Q: The target is a UvrD-helicase domain-containing protein from Gammaproteobacteria, possibly a single domain of it.

Target sequence: MRFVWDPSDLNPEQAAAVTEPSSIFLIACPGSGKTRTLTYKIAYELSRRTDKRMVVAITYTHRAADEIQERIEDLGVDTSGLWIGTIHAFCLEWILKPYGIYSPELARGYRVIDPYDRERLLERLCAQYKGITHWDCDYYVTETGYQLGCVDTRKHPIIQNVLKEYFKELSSSRQIDFELILWYAYCLMRDRPPIAVLLSRVFSHILVEALLQS

Starting minibinder: RRRRDRDRDRRRRRFRRKMRQARRFLRRDDDDDDDDDREEIARELEELMSGMTLEELILFLIFVFP

Folding the sequences together gives this model.
């Protein structure tokens, strides 16, 4: 019933990490030894569940999530109490889906724009200008708005114009892109503090794999 | 009553300091080829993040490790 591992699989420090009682477990620099520790930690906490709260694992990539899922299943542990995915998937499933009705921009319904459609939209908008392409239009959300990814700051005024029209097009068709998932999740949590409290009652453990290097 | 507002403001300031510190760690890792330094930076970052609330952790993942 409870997950038990071969003592030789982990060194003493790793074994202590697996049994650590804290609700939050973080690995900032994944590697073979740390990946096994994370997998065993998930399996250990799943096997110890005493109520219906979920064990949550947030990974950097979908591939990492799939790999960890497979390893836990190979260990013979029931995964019905596990949710695993990226931060985008987490925000979409646990924040936007249940609470999007409280966002004026999301309340009428929304869908995530297909990457191909996003590319074509940006290509069309960029065609109105000289010297920019859809590759220049990457942006990243901040607490106050967004920052442009393009290193050539001479292009920034044009990119800002493109993104302004891009956001209008998305809004008119009730679509959001991956960065907007993060933005609306932030806005919902900022504007409605009870959301984080309610989420904390759903999860018994939150385990995070972060990637330190680009 | 006013104590809640001051406590919330103090918590926000602490969180923003944590975010700035984490970003400094990530810049050092980008500039450094030494694997031992990377592991020490990762350990320090893990320690920094272990004290976060769920809200702080989610925001950290949104803005620092998206």
């Amino acid at each position: 019933m409870r997950f038990v591992w071969d003592p030789s699989d982990l060194n003493p420090e790793q074994a202590a990490a697996v049994t650590e009682p804290s609700s939050i477990f973080l690995i900032a620099c994944p590697g073979s030894g740390k990946t096994r520790t994370l997998t065993y930690k998930i399996a250990y906490e799943l096997s110890r569940r005493t109520d219906k709260r979920m064990v949550v694992a947030i990974t950097y990539t979908h591939r990492a999530a799939d790999e960890i899922q497979e390893r836990i299943e190979d260990l013979g542990v029931d995964t019905s109490g596990l949710w695993i995915g990226t931060i985008h998937a987490f925000c979409l499933e646990w924040i936007l889906k249940p609470y999007g009705i409280y966002s004026p921009e999301l309340a009428r319904g929304y869908r995530v724009i297909d990457p191909y459609d996003r590319e074509r939209l940006l290509e069309r908008l960029c065609a109105q200008y000289k010297g920019i392409t859809h590759w220049d239009c990457d942006y990243y959300v901040t607490e106050t708005g967004y920052q442009l990814g393009c290193v050539d700051t001479r292009k920034h005024p044009i990119i800002q114009n493109v993104l302004k029209e891009y956001f209008k097009e998305l809004s008119s068709s009730r679509q959001i892109d991956f960065e907007l998932i993060l933005w609306y999740a932030y806005c919902l949590m900022r504007d409605r503090p009870p959301i984080a409290v309610l989420l904390s009652r759903v999860f018994s453990h939150i385990l995070v794999e972060a990637l330190l290097q680009s | 009553r006013r104590r809640r507002d001051r406590d919330r403001d103090r918590r926000r300031r602490r969180f923003r300091r944590k975010m700035r510190q984490a970003r400094r760690f990530l810049r050092r890792d980008d500039d450094d080829d030494d694997d031992d330094d990377r592991e020490e930076i990762a350990r320090e970052l893990e320690e920094l993040m272990s004290g976060m609330t769920l809200e702080e952790l989610i925001l950290f993942l949104i803005f620092v490790f998206p």

A: Every structure and outcome here is a computed prediction, and none comes from an experiment.

Q: The first design changes the binder with R6→S and F63→I. R6, in helix 1, has no steady contact, while F63, in helix 3, lies against the target's V141, T142, E143 and Y186. Should this be considered a predicted gain-of-binding variant?

A: No, it is predicted to lose binding. S6 has no steady contact either. I63 keeps V141, T142 and Y186 but misses E143, and nearby contacts rearrange. Isoleucine may cover this patch less well than a flat ring, though the serine's share is not separated out.

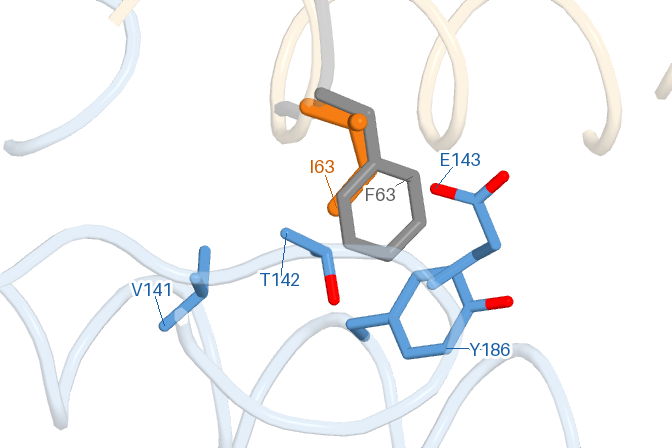
Binder F63→I beside target V141, T142, E143 and Y186, with the old side chain gray, the new one orange and target residues blue. The close-ups each come from a single predicted structure, whose polar contacts are dashed; the description keeps to bonds found in a majority of the models.

Q: Good or bad for predicted binding: F63→E alone, putting a charge where the ring meets that same patch?

A: Very bad. No reliable binding arrangement emerges. A carboxylate is costly to strip of water, and here it would probably also be repelled by the target's E143.

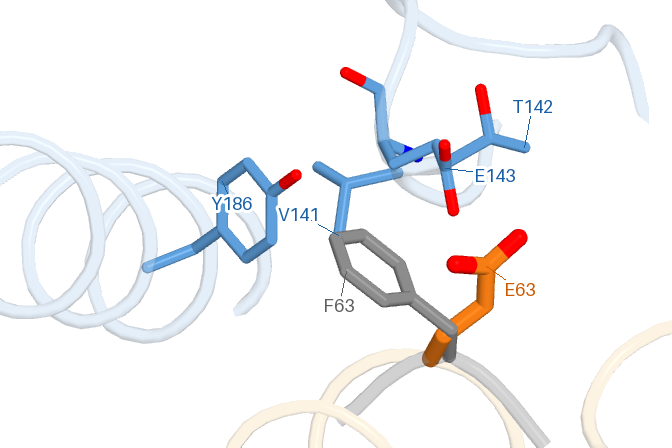
Binder F63→E with target V141, T142, E143 and Y186.

Q: Next come E46→A and E55→L. E46, in helix 2, rests on the target's L26 and I27 and forms a salt bridge with its K34. E55, in helix 3, touches target M189 and A196. Predicted gain, loss or no change?

A: A large loss. A46 only grazes target L26, and L55 keeps M189 without A196. Losing both the salt bridge and the strand contact at 46 is a plausible cause, but either change could contribute.

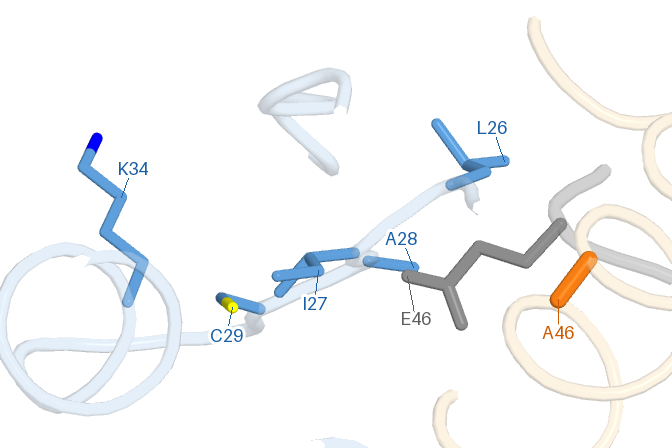
Binder E46→A with target L26, I27, A28, C29 and K34.

Q: In helix 3, L54 nestles among target L199, S200, F203 and I206, and L61 among target I58, I87 and V208. If the current lead, still the starting binder, acquires L54→A and L61→K, which way would predicted binding move?

A: Downward, most likely. The binder adopts a different pose, with A54 touching target L182 and making a backbone-to-backbone hydrogen bond with V141, and K61 lying against M189. Shrinking one leucine and charging the other probably undoes the fit to the original nonpolar surface.

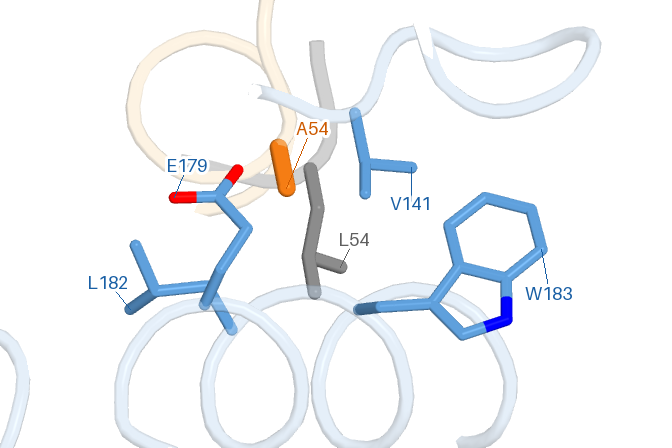
Binder L54→A with target V141, E179, L182 and W183, the old binder overlaid on the new pose.

Q: Now L54→I, at that same site by target L199 and F203, comes with F65→L. F65, in the binder's closing loop, contacts target A210 and L212. Should this count as a predicted gain-of-binding variant?

A: No, predicted binding is about neutral. I54 retains only S200 and I206, and L65 just brushes A210. Both stay hydrophobic, which may be enough despite the lighter contact. The lead stays as it is.

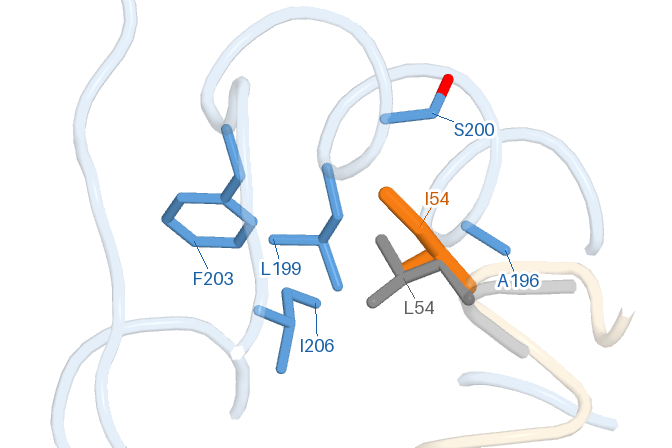
Binder L54→I with target A196, L199, S200, F203 and I206.

Q: Good or bad for predicted binding: F63→N, replacing the ring against target V141, T142, E143 and Y186 with a neutral amide?

A: Very bad. As with glutamate, the binder finds no dependable placement. Charge therefore seems not to be the whole problem, and the patch appears to need a sizeable nonpolar group.

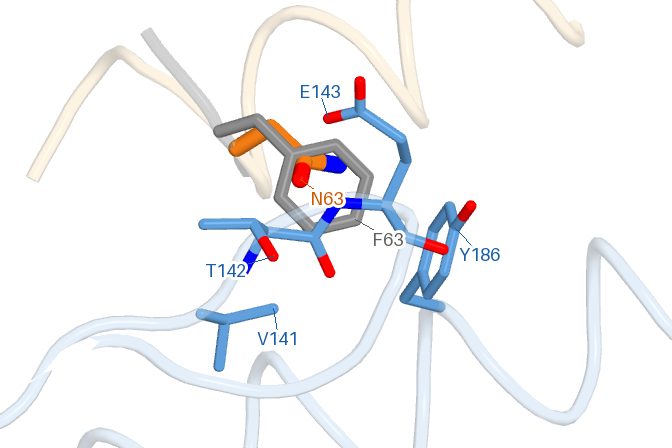
Binder F63→N with target V141, T142, E143 and Y186.

Q: Predicted gain, loss or no change from F65→M, where the ring touches target A210 and L212?

A: Essentially no change. M65 keeps A210 and lets go of L212. This position near the chain's end apparently accepts a flexible hydrophobic side chain as readily as a ring.

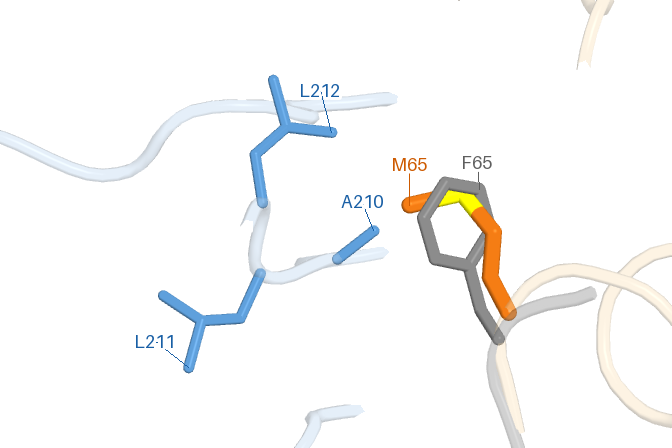
Binder F65→M with target A210, L211 and L212.

Q: L45, in helix 2, only skims target L26, A28 and L212, while F63 covers V141 through E143 and Y186. If the current lead acquires L45→I and F63→M, where would predicted binding go?

A: Downward, most likely. I45 skims only target L26. M63 misses E143, just as isoleucine does, and again binder L57 loses target V208 and binder L61 loses target I58. The repetition suggests that the ring helps seat helix 3, although I45 may share the blame.

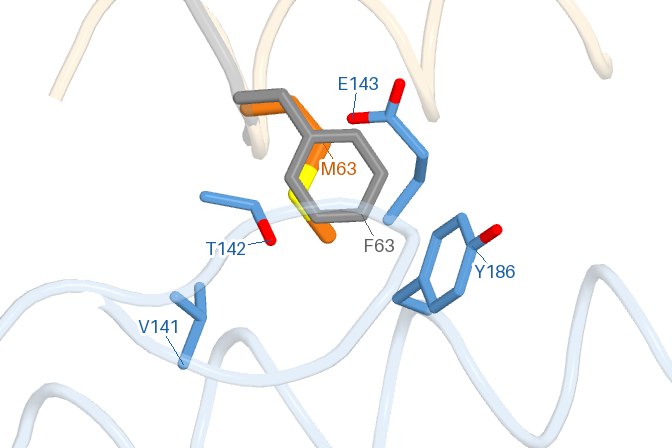
Binder F63→M with target V141, T142, E143 and Y186.

Q: R38, in helix 2, leans on the target's loop residue C29. Should R38→K be considered a predicted gain-of-binding variant?

A: No, the prediction is roughly neutral. K38 leaves C29 and makes glancing contact with target L212. The positive charge is preserved, and the C29 contact seems to matter little.

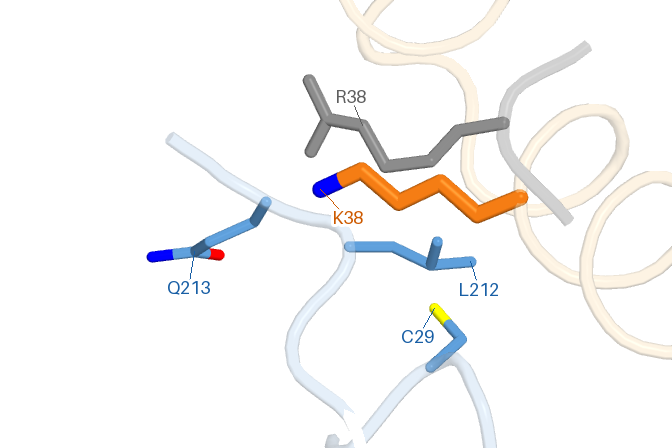
Binder R38→K with target C29, L212 and Q213.

Q: Good or bad for predicted binding: L54→F with I62→L? L54 meets target L199, S200, F203 and I206, and I62, also in helix 3, meets target C91 and L182.

A: Bad. F54 keeps the same partners, while L62 retains L182 and trades C91 for I87 and Y186. The contacts offer no clear explanation. The ring may crowd its site, or leucine's different branching may fit less well at 62.

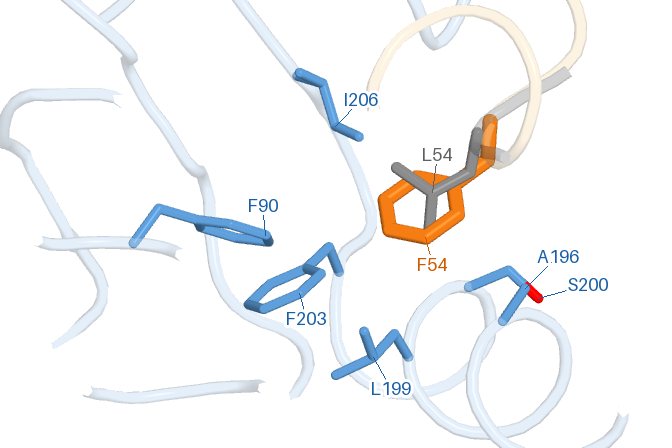
Binder L54→F with target F90, A196, L199, S200, F203 and I206.

Q: The binder's I58, in helix 3, sits against target F90 and M189. Predicted gain, loss or no change from I58→V?

A: No real change. V58 reaches both residues. Valine is a carbon shorter but branched in the same way, which probably preserves the useful part of the fit.

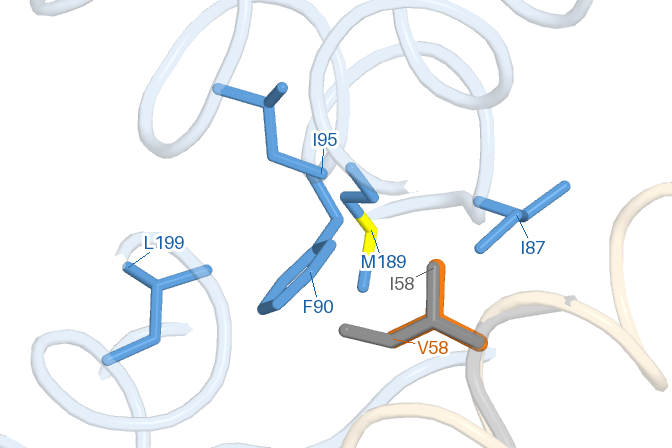
Binder I58→V with target I87, F90, I95, M189 and L199.

Q: A42, in helix 2, lies close against target A28 and C29, and L59, in helix 3, against target Y186 and M189. If the current lead acquires A42→L and L59→R, which way would predicted binding move?

A: Downward, most likely. The pose shifts, L42 contacts target L212 instead, and R59 keeps only Y186. Leucine may be too bulky for the alanine's close approach, or arginine may suit the nonpolar surface poorly. This design cannot distinguish the two.

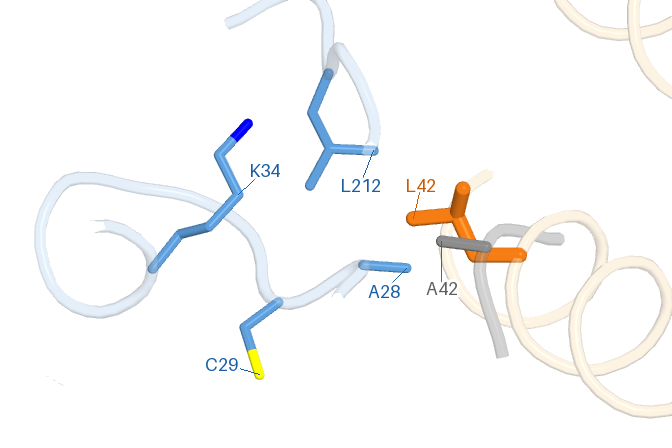
Binder A42→L with target A28, C29, K34 and L212.

Q: L57, in helix 3, touches target I24 and V208. Should L57→V be considered a predicted gain-of-binding variant?

A: No, predicted binding stays about level. The shorter V57 holds I24 but not V208. Binder L61 also covers V208 in the lead, which may make that contact dispensable.

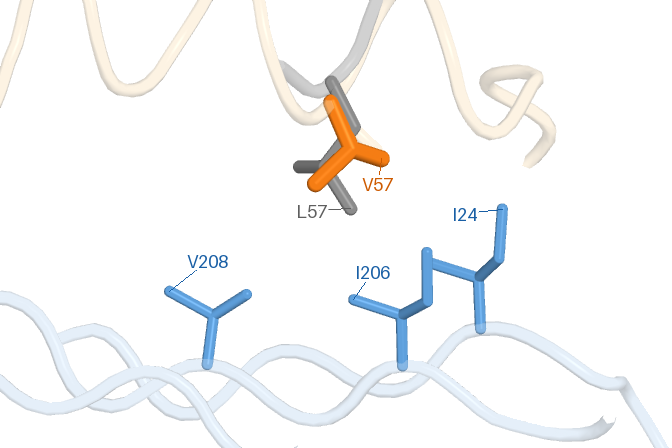
Binder L57→V with target I24, I206 and V208.

Q: Good or bad for predicted binding: L45→Q, at the leucine in light contact with target L26, A28 and L212?

A: Bad. Q45 rests against target L26 and hydrogen-bonds to its backbone, but binder E46 loses its own contact with that residue. The new bond may not repay the cost of taking an amide out of water and disturbing its neighbor.

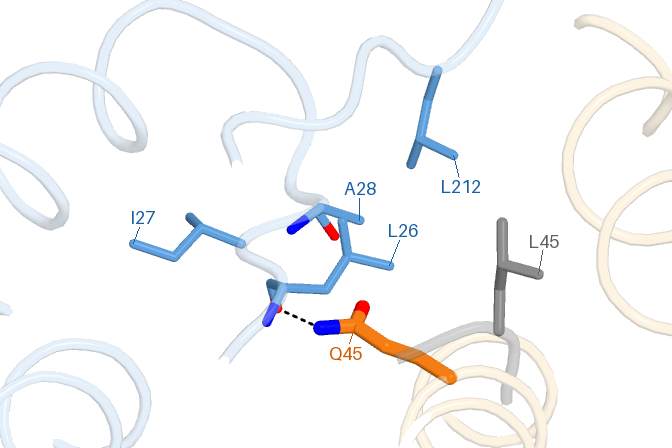
Binder L45→Q with target L26, I27, A28 and L212.

Q: D29, in helix 1, makes only faint contact with target L212 and Q213. Predicted gain, loss or no change from D29→I?

A: A gain, and this design becomes the current lead. I29 settles against L212, probably because a hydrophobic side chain suits a leucine better than a carboxylate does. Elsewhere, binder M49 and F65 pick up target I27, and binder L57 picks up target F25, so closer contact with that strand may help too.

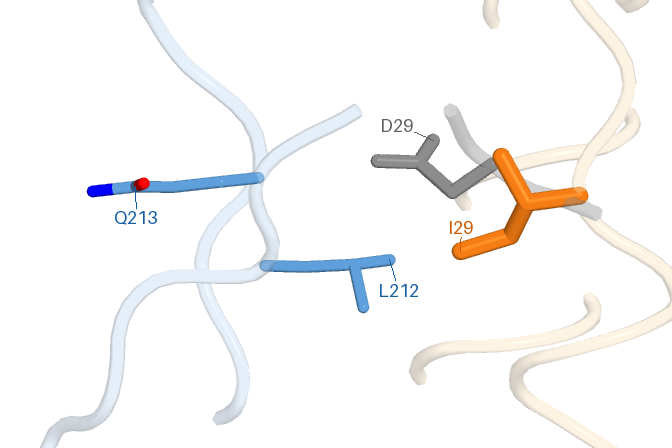
Binder D29→I with target L212 and Q213.

Q: In this lead, F15 in helix 1 just brushes target E143, and F65 contacts target I27 and A210. If it acquires F15→Y and F65→L, which way would predicted binding move?

A: Upward, most likely, and both changes are carried forward. Y15 lies against E143 and hydrogen-bonds to it, while L65 keeps only A210. Binder L26 also gains target L212, and binder I58 gains target I95. Tyrosine's hydroxyl, a good donor for a carboxylate, is the likelier source, since F65→L appears earlier in a neutral pair. Neither change is tested alone, however.

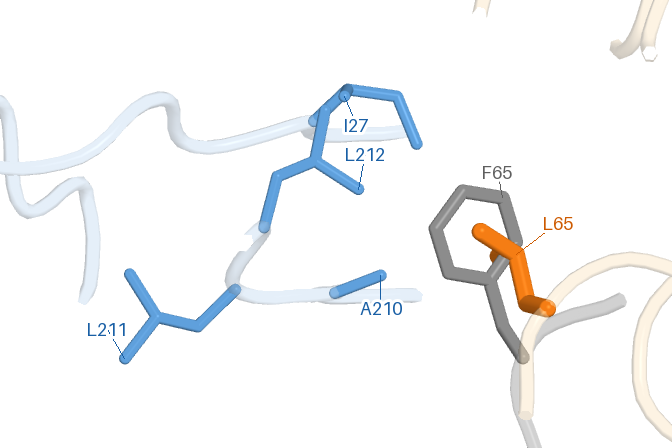
Binder F65→L with target I27, A210, L211 and L212.

Q: Which design is best overall, and what does this target want from a binder?

A: The best carries D29→I, F15→Y and F65→L. It is predicted to bind far better than the start, with a confidently modelled interface.

Final sequence: RRRRDRDRDRRRRRYRRKMRQARRFLRRIDDDDDDDDREEIARELEELMSGMTLEELILFLIFVLP

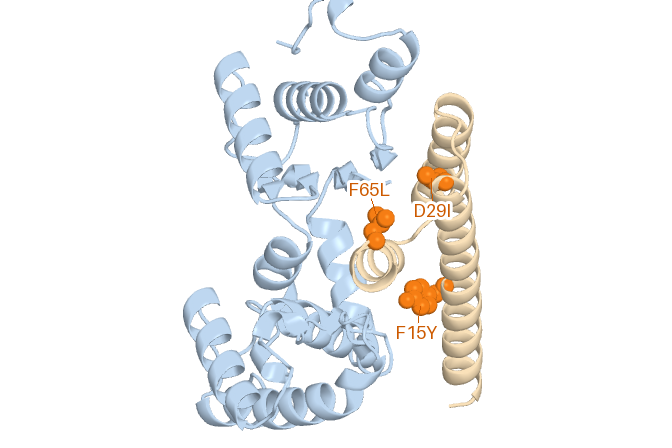
The whole final complex, with the target pale blue, the binder pale orange and side chains that differ from the start as orange spheres.

The predictions favor a hydrophobic face on binder helix 3, built from L54, L57, I58, L59, L61, I62 and F63. The clearest preference is phenylalanine at 63, against target V141 through E143 and Y186. Valine is tolerated at 57 or 58, isoleucine at 54, and leucine or methionine at 65.

Along the target strand from F25 to I27, they favor keeping binder A42 small, L45 nonpolar and E46 acidic for its salt bridge with target K34, though the evidence at 42 and 46 comes from paired changes. The final model also pairs binder E39 with target K34 and binder R43 with target E13, neither probed by a change. On helix 1, they favor a hydrophobic residue at 29 facing target L212 and, less certainly, tyrosine at 15 facing target E143.

The main thing to avoid is a polar or acidic residue at 63. Glutamine at 45 also lowers predicted binding, as do the pairs that put a positive charge at 59 or 61, or that make 54 much smaller or larger.